# Substitutions in a minibinder against NADPH azoreductase

The starting design is a 78-residue helical minibinder that rests its second and third helices against NADPH azoreductase. All structures and outcomes here are computed, and none has been tested by experiment.

Target sequence: MTIKLLGIAGSMRSNSYSFKALEHALKIAKNNYNAEINLFDLRKNRLPIYEPNLNHDHIQTAEKESLQMANTLVKWADAIILTSPDYHGSMSGVLKNFLDYFWKEFSGKTFGYICASHEKGLTVMEQMRTAVRQCYGWSMPYGISTSSDDFDDAGNITNKKTLLRIEMLSRDLVYYGKAIRNQFLTDASNKVKESYSFLTANKD

Starting design: RRRREREEEEEDDDEDRARAERIAQMLLTGGSGSAIDDDLAQLIRRLQEREADDDDDDDDSRRLRQAVFRLMALKDER

This is the structural model for those sequences.
Amino acid sequence: MTIKLLGIAGSMRSNSYSFKALEHALKIAKNNYNAEINLFDLRKNRLPIYEPNLNHDHIQTAEKESLQMANTLVKWADAIILTSPDYHGSMSGVLKNFLDYFWKEFSGKTFGYICASHEKGLTVMEQMRTAVRQCYGWSMPYGISTSSDDFDDAGNITNKKTLLRIEMLSRDLVYYGKAIRNQFLTDASNKVKESYSFLTANKD
Amino acid sequence: RRRREREEEEEDDDEDRARAERIAQMLLTGGSGSAIDDDLAQLIRRLQEREADDDDDDDDSRRLRQAVFRLMALKDER
Repeated sequence: MTIKLLGIAGSMRSNSYSFKALEHALKIAKNNYNAEINLFDLRKNRLPIYEPNLNHDHIQTAEKESLQMANTLVKWADAIILTSPDYHGSMSGVLKNFLDYFWKEFSGKTFGYICASHEKGLTVMEQMRTAVRQCYGWSMPYGISTSSDDFDDAGNITNKKTLLRIEMLSRDLVYYGKAIRNQFLTDASNKVKESYSFLTANKD
Repeated sequence: RRRREREEEEEDDDEDRARAERIAQMLLTGGSGSAIDDDLAQLIRRLQEREADDDDDDDDSRRLRQAVFRLMALKDER
């Protein structure tokens, strides 16, 4: 099984540190661990604010296209990296808005977290984990905090500890994400009534 | 661009077109939703790579975008 890894960039800042760390993580997962990768950048692909009864005839074409793309990529993914700056001890509004569109689509998938914060980002990542857990997603037991101190003026990651932790996350998402995904899909295919996959995977 | 790079780009464009045609065929014949999602995700990646290149704002990139979103709309109707 080739793991399909999707990165969500939750910063509206061009060339943000969380975005650069995400790009690096995806590149490692592809080049070193044979993952298929995609990146969905919320700065470039603006989503309408979530509404339970959103009228698609009344949203902008670009927003409709962004939502179609997000739906396709989330369904495609086996594992997802959520990234965000630290905004007041919480995730960005655009990332939370992205999360509001999904629930069963996260079920049986494994999530990694990267936060751009000088405050270690623990509160931000716990809020992301809570949202994911409510959607039956699995979380890595750790996340990556990064800040300007990890980068040079050209935007390359230079902190060796940060580089090692990003590789660890990429590797673990591929290996643990594969194990979790395989078990979930097996249970769903066999319609195992004792599994939460019976409640969430249905569909076809 | 060198001749070798042009030939690689033409092969990439042919692969993108073939993938879009496969998706259309699978939608018409009731093919696997998972296989359709895989092919759509590859086209989305290709589209994003083309759009990230400021010099790659040509008719082929615009046509790929139109095809990708038409296919996604057809999938949603199914």

The binder's L40, A41, I44, F69 and M72 cover a helical stretch of the target running from E65 to W76. Alongside it, the binder's A41, R45 and Q48 hydrogen-bond to the target strand carrying I37, N38 and L39. Salt bridges join binder D38 to target K4 and binder R65 to target E65.

Each design is compared with the reference, the best design so far. Substitutions are always in the binder.

## R45D and Q48S

In helix 2, R45 hydrogen-bonds to the backbone of target I37, close to the like charge of target K30. Q48 bonds to the backbone of target L39. Do R45D and Q48S together damage predicted binding?

They do, severely, and no reliable pose emerges. Aspartate might complement K30, but both new side chains are probably too short to reach the strand. Their effects cannot be separated.

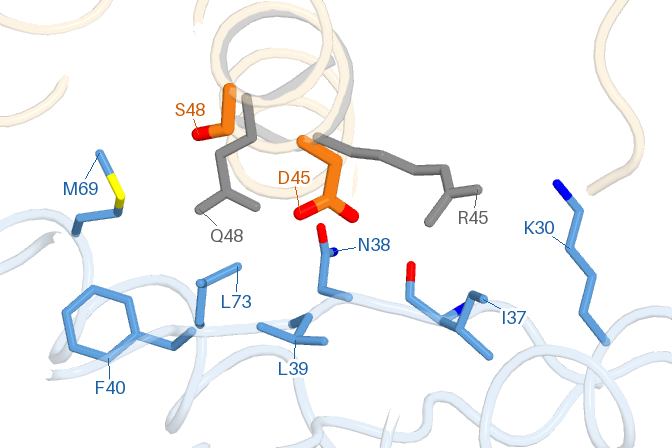
R45D and Q48S overlaid on the earlier pose near target K30, I37, N38 and L39, with old side chains gray, new ones orange and target residues blue. Only one of the repeated predictions is pictured each time, with dashes for its possible hydrogen bonds; a bond that most other predictions lack is treated as absent in the text.

## M72S and K75Q

In helix 3, M72 lies against target Q68 and M69, while the binder's K75 sits near the target's own K75. After M72S and K75Q, does predicted binding go down?

Yes, a long way, leaving the binder without a dependable placement. Removing a like charge seems harmless, so the loss of methionine's nonpolar bulk is the likelier cause, though the pair cannot prove it.

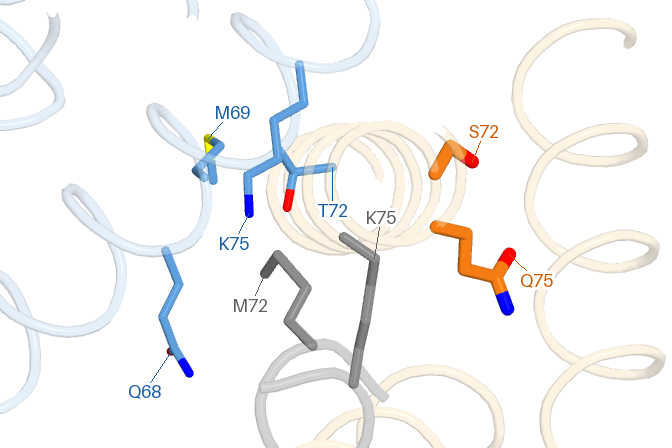
M72S and K75Q overlaid on the earlier pose, with target Q68, M69, T72 and K75.

## A41S

A41 in helix 2 nestles against target W76, and its backbone hydrogen-bonds to target N38. Is the A41S design predicted to bind more tightly than the reference?

No, it is far weaker, with no convincing pose. Serine adds only a hydroxyl, which suggests that this spot is too snug or too nonpolar to accept one.

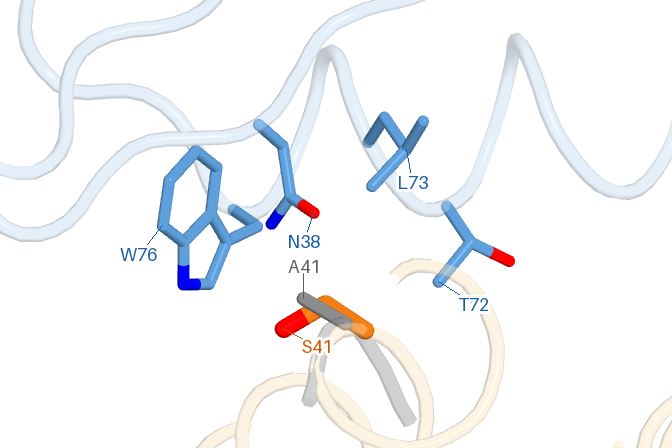
A41S with target N38, T72, L73 and W76.

## D37H, R45M and F69Y

D37 in helix 2 grazes target T72, K75 and W76. R45 bonds to the target strand, and F69 in helix 3 covers target E65 and M69. Would dropping the design with D37H, R45M and F69Y mean missing a better predicted binder?

No, it fares much worse and finds no settled position. Methionine cannot make arginine's side-chain hydrogen bond, and tyrosine adds a hydroxyl to a packing surface, but any of the three changes could be responsible.

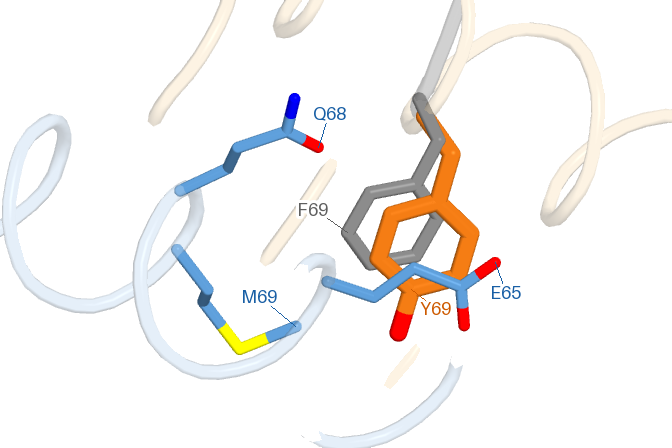
F69Y with target E65, Q68 and M69.

## R45Y

R45 still pairs its bond to target I37 with an approach to the positive target K30. What verdict does R45Y earn?

A favorable one: predicted binding goes up. Y45 hydrogen-bonds to K30 and lays its ring against target I37 and N38. The gain plausibly comes from replacing repulsion with a polar partner while covering the strand. This design becomes the reference.

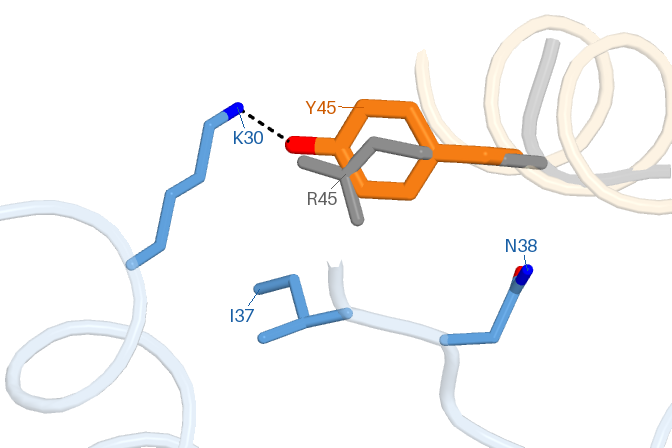
R45Y with target K30, I37 and N38.

## K75Y

In this reference, the binder's K75 only brushes target T72. Does K75Y harm predicted binding?

It does, and binding suffers. The tyrosine makes little contact beyond skimming target K75. Binder D37 gains a salt bridge to that lysine and binder Q48 meets target M69, but Y45 loses its bond to target K30. That loss may outweigh the gains.

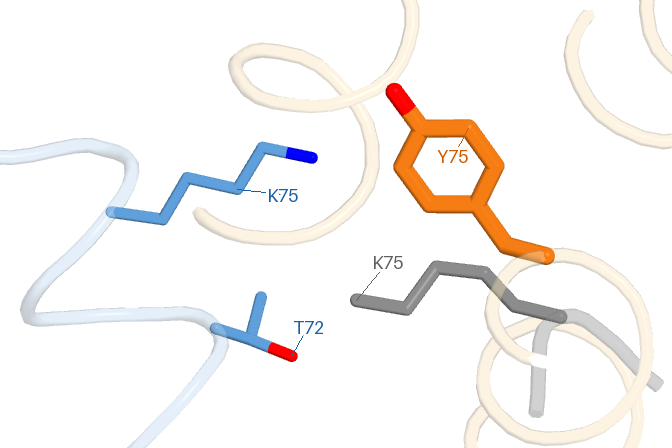
K75Y with target T72 and K75.

## I44K

I44 in helix 2 fits against target M69, T72 and L73. Does predicted binding fall after I44K?

Yes, steeply, and the complex has no trustworthy pose. This patch is largely hydrophobic, so lysine would probably have to bury its charge without a partner.

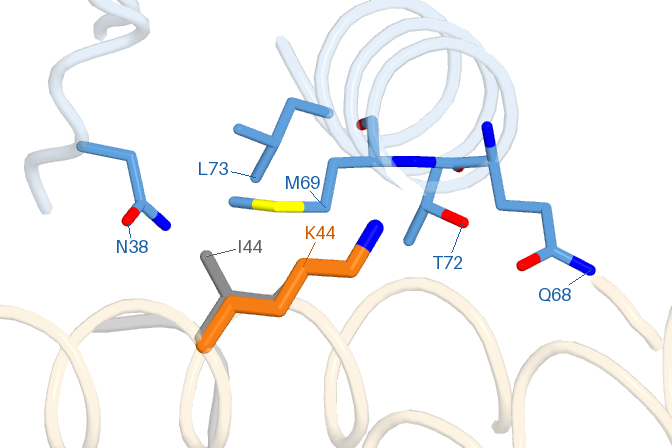
I44K overlaid on the earlier pose, with target N38, Q68, M69, T72 and L73.

## Q66S, F69M and M72L

In helix 3, Q66 makes no lasting target contact, F69 covers target E65 and M69, and M72 meets target Q68 and M69. With Q66S, F69M and M72L, is the design predicted to bind more tightly?

Yes, it is. S66 stays clear of the target, the new methionine keeps phenylalanine's partners, and L72 adds target T72 to its predecessor's contacts. Binder I44 loses touch with T72, and the salt bridge from binder R65 disappears. Better nonpolar fit may explain the gain, although no single substitution can claim it. All three enter the reference.

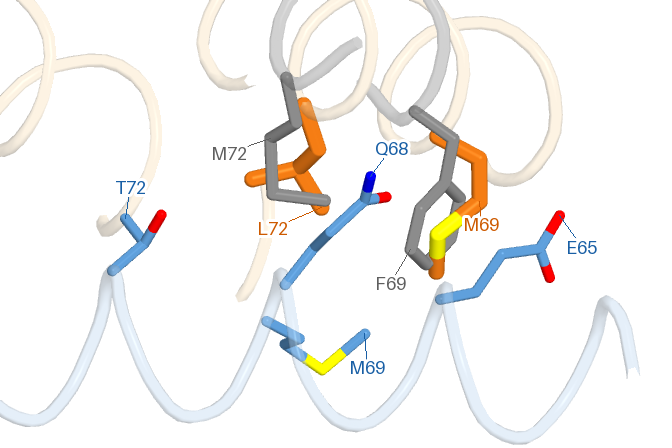
M72L and F69M with target E65, Q68, M69 and T72.

## A73G

A73 in helix 3 has only a glancing contact with target Q68. Would setting A73G aside cost us a better predicted binder?

No, binding declines sharply. Glycine grazes Q68 just as alanine does, so the contacts offer no explanation. Glycine does favor helices much less than alanine and may destabilize helix 3.

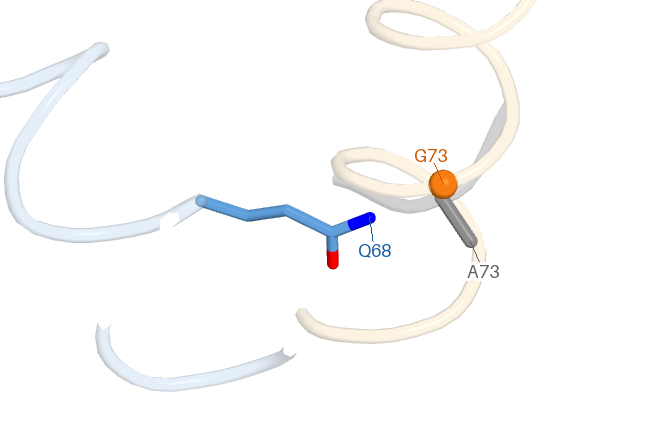
A73G with target Q68.

## E9Q

E9 lies in helix 1 and has no persistent contact with the target. How should we judge E9Q?

As neutral: predicted binding is about level. Glutamine makes no regular contact either, so this charge seems to matter little. The reference keeps E9.

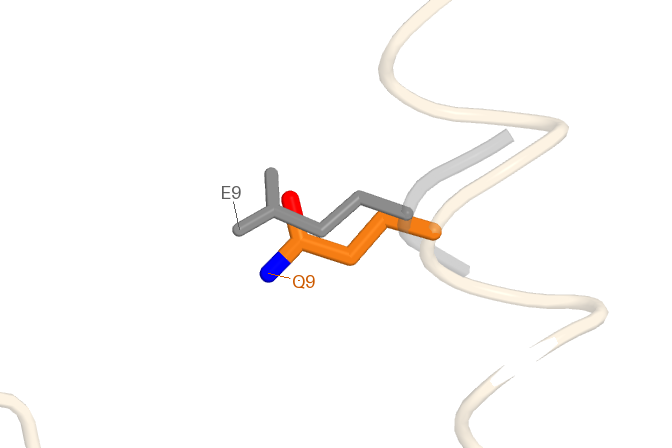
E9Q, with no target residue near enough to be drawn.

## I44T

I44 now rests on target M69 and L73. Does I44T weaken predicted binding?

It does, drastically, and no credible pose remains. Threonine keeps isoleucine's branching but is smaller and more polar. Together with I44K, this suggests that the position needs a substantial hydrophobic side chain.

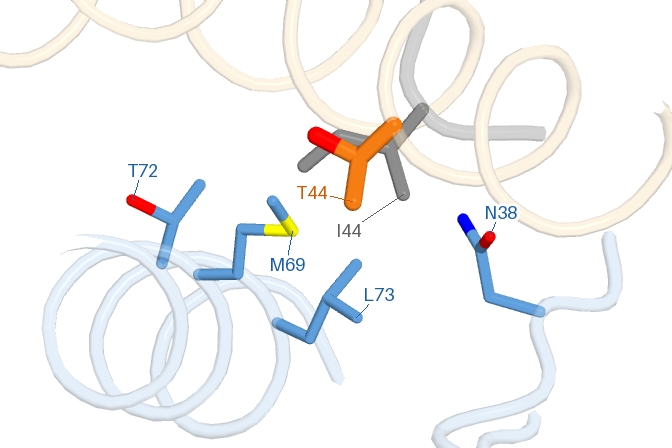
I44T with target N38, M69, T72 and L73.

## Q42K and K75R

Q42 in helix 2 lightly touches target E36, and the binder's K75 now hydrogen-bonds to target T72. Does predicted binding drop with Q42K and K75R?

Yes, it drops. K42 forms no salt bridge with E36, and R75 merely preserves the bond to T72. Elsewhere, binder D37 and R65 gain salt bridges and I44 regains T72. However, binder L40 leaves T72, L72 leaves target M69, and Y45 loses target K30. The added salt bridges apparently fail to repay these losses, whichever substitution causes them.

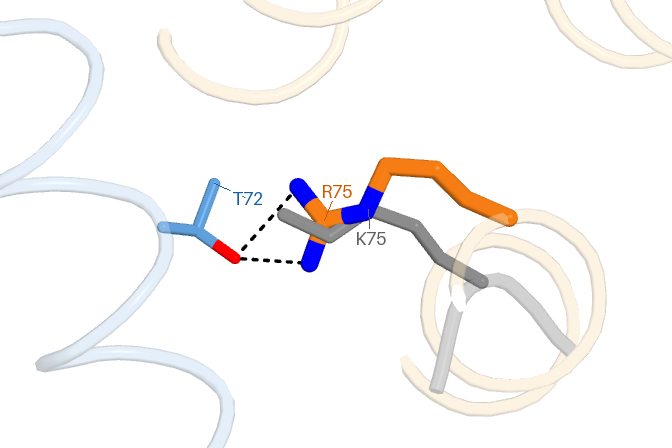
K75R with target T72.

## D39E and Q48N

In helix 2, D39 has no stable target contact, while Q48 hydrogen-bonds to target N38 and the backbone of target L39. Do D39E and Q48N give tighter predicted binding than the reference?

Yes, they do. E39 also stays off the target, N48 keeps both partners, and binder Q42 gains a hydrogen bond to target E36. The shorter amide may draw the helix closer to the strand, but a contribution from D39E cannot be excluded. Both are carried into the reference.

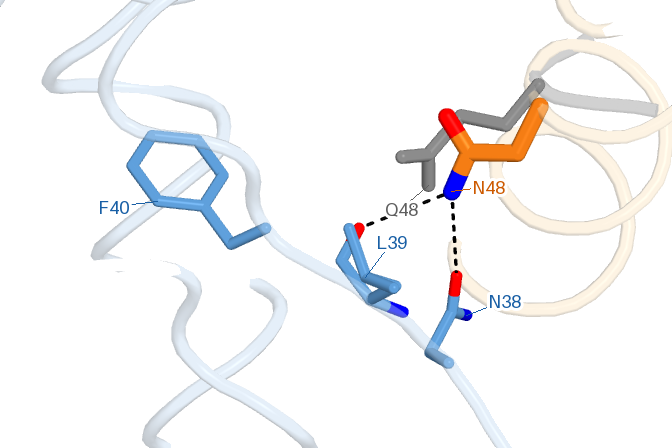
Q48N with target N38, L39 and F40.

## D37L, A73G and E77A

D37 now leans on target T72. In helix 3, A73 skims target Q68 and E77 has no regular contact. If we discard the design with D37L, A73G and E77A, do we lose a better predicted binder?

No, it is far poorer and cannot be placed with confidence. A73G is very costly alone, so this says little about the other two substitutions.

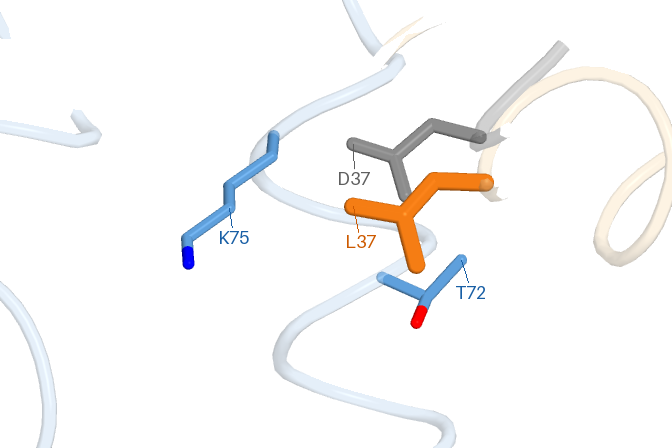
D37L overlaid on the earlier pose, with target T72 and K75.

## L71A and A73G

L71 in helix 3 has no sustained target contact, and A73 just reaches target Q68. What is the verdict on L71A with A73G?

Strongly unfavorable: predicted binding falls far. Contacts at both positions are unchanged, but binder D76 loses its hydrogen bond to target Q68. That fits a loosened helix 3, though the share due to L71A is unknown.

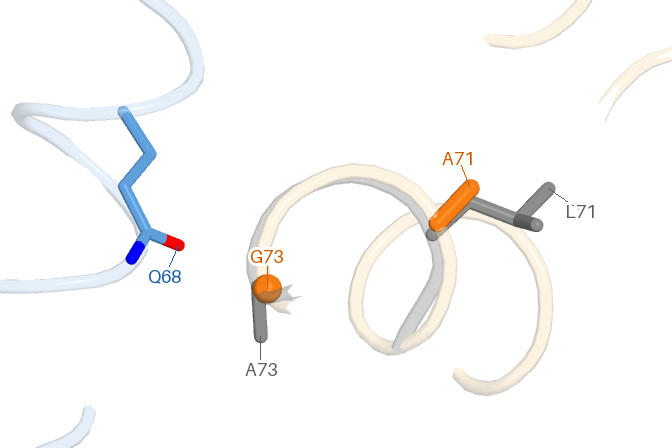
A73G and L71A with target Q68.

## D37L and A73G

D37 touches target T72, and A73 sits at the fringe of target Q68. Do D37L and A73G, with E77 retained, hurt predicted binding?

They do, badly. L37 reaches target T72 and K75, and G73 still grazes Q68, but the pose shifts and binder K75 loses its bond to T72. Whatever leucine offers, it does not make up for the glycine.

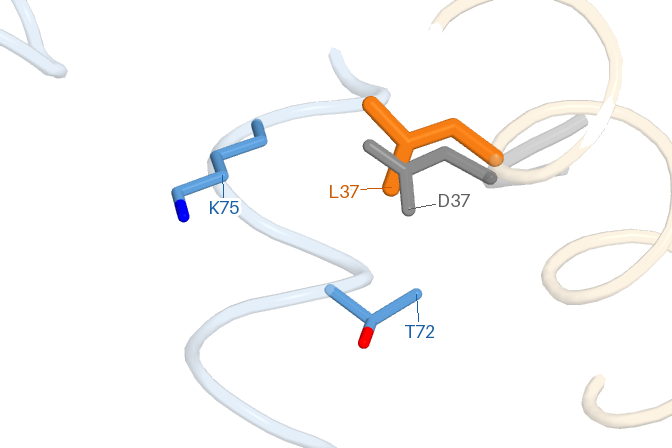
D37L with target T72 and K75.

## The resulting design

The best design carries D39E, R45Y, Q48N, Q66S, F69M and M72L. It is predicted to bind far better than the start, with a confidently modelled interface.

Final design: RRRREREEEEEDDDEDRARAERIAQMLLTGGSGSAIDDELAQLIYRLNEREADDDDDDDDSRRLRSAVMRLLALKDER

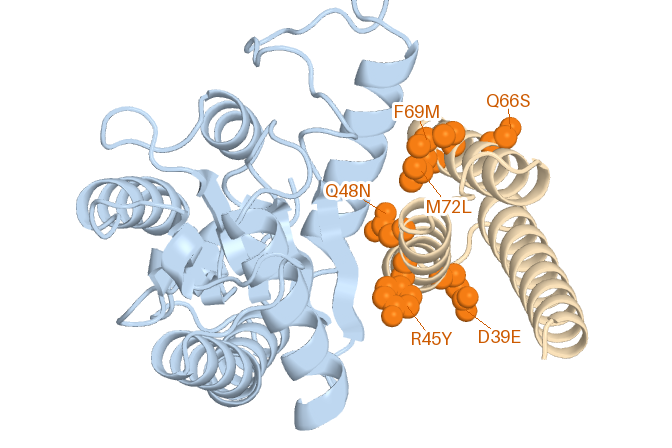
The whole final complex, with the target pale blue, the binder pale orange and side chains that differ from the start as orange spheres.

## What this target wants

On the target's helical surface, the predictions favor close nonpolar packing: alanine at binder position 41 against W76, and isoleucine at 44 against M69 and L73. Binder L40, M69 and L72 extend that cover, with the latter two supported only as part of a joint change.

Along the target's strand, they favor neutral hydrogen-bonding side chains: tyrosine at 45 to reach K30 and cover I37, and an amide at 48 for N38 and L39. Around these, the best design joins binder D38 to target K4, Q42 to target E36, K75 to target T72 and D76 to target Q68.

The predictions argue against polar residues at 41 or 44, glycine at 73, and tyrosine at 75. They also discourage giving up packing or the bond to target K30 in exchange for extra salt bridges.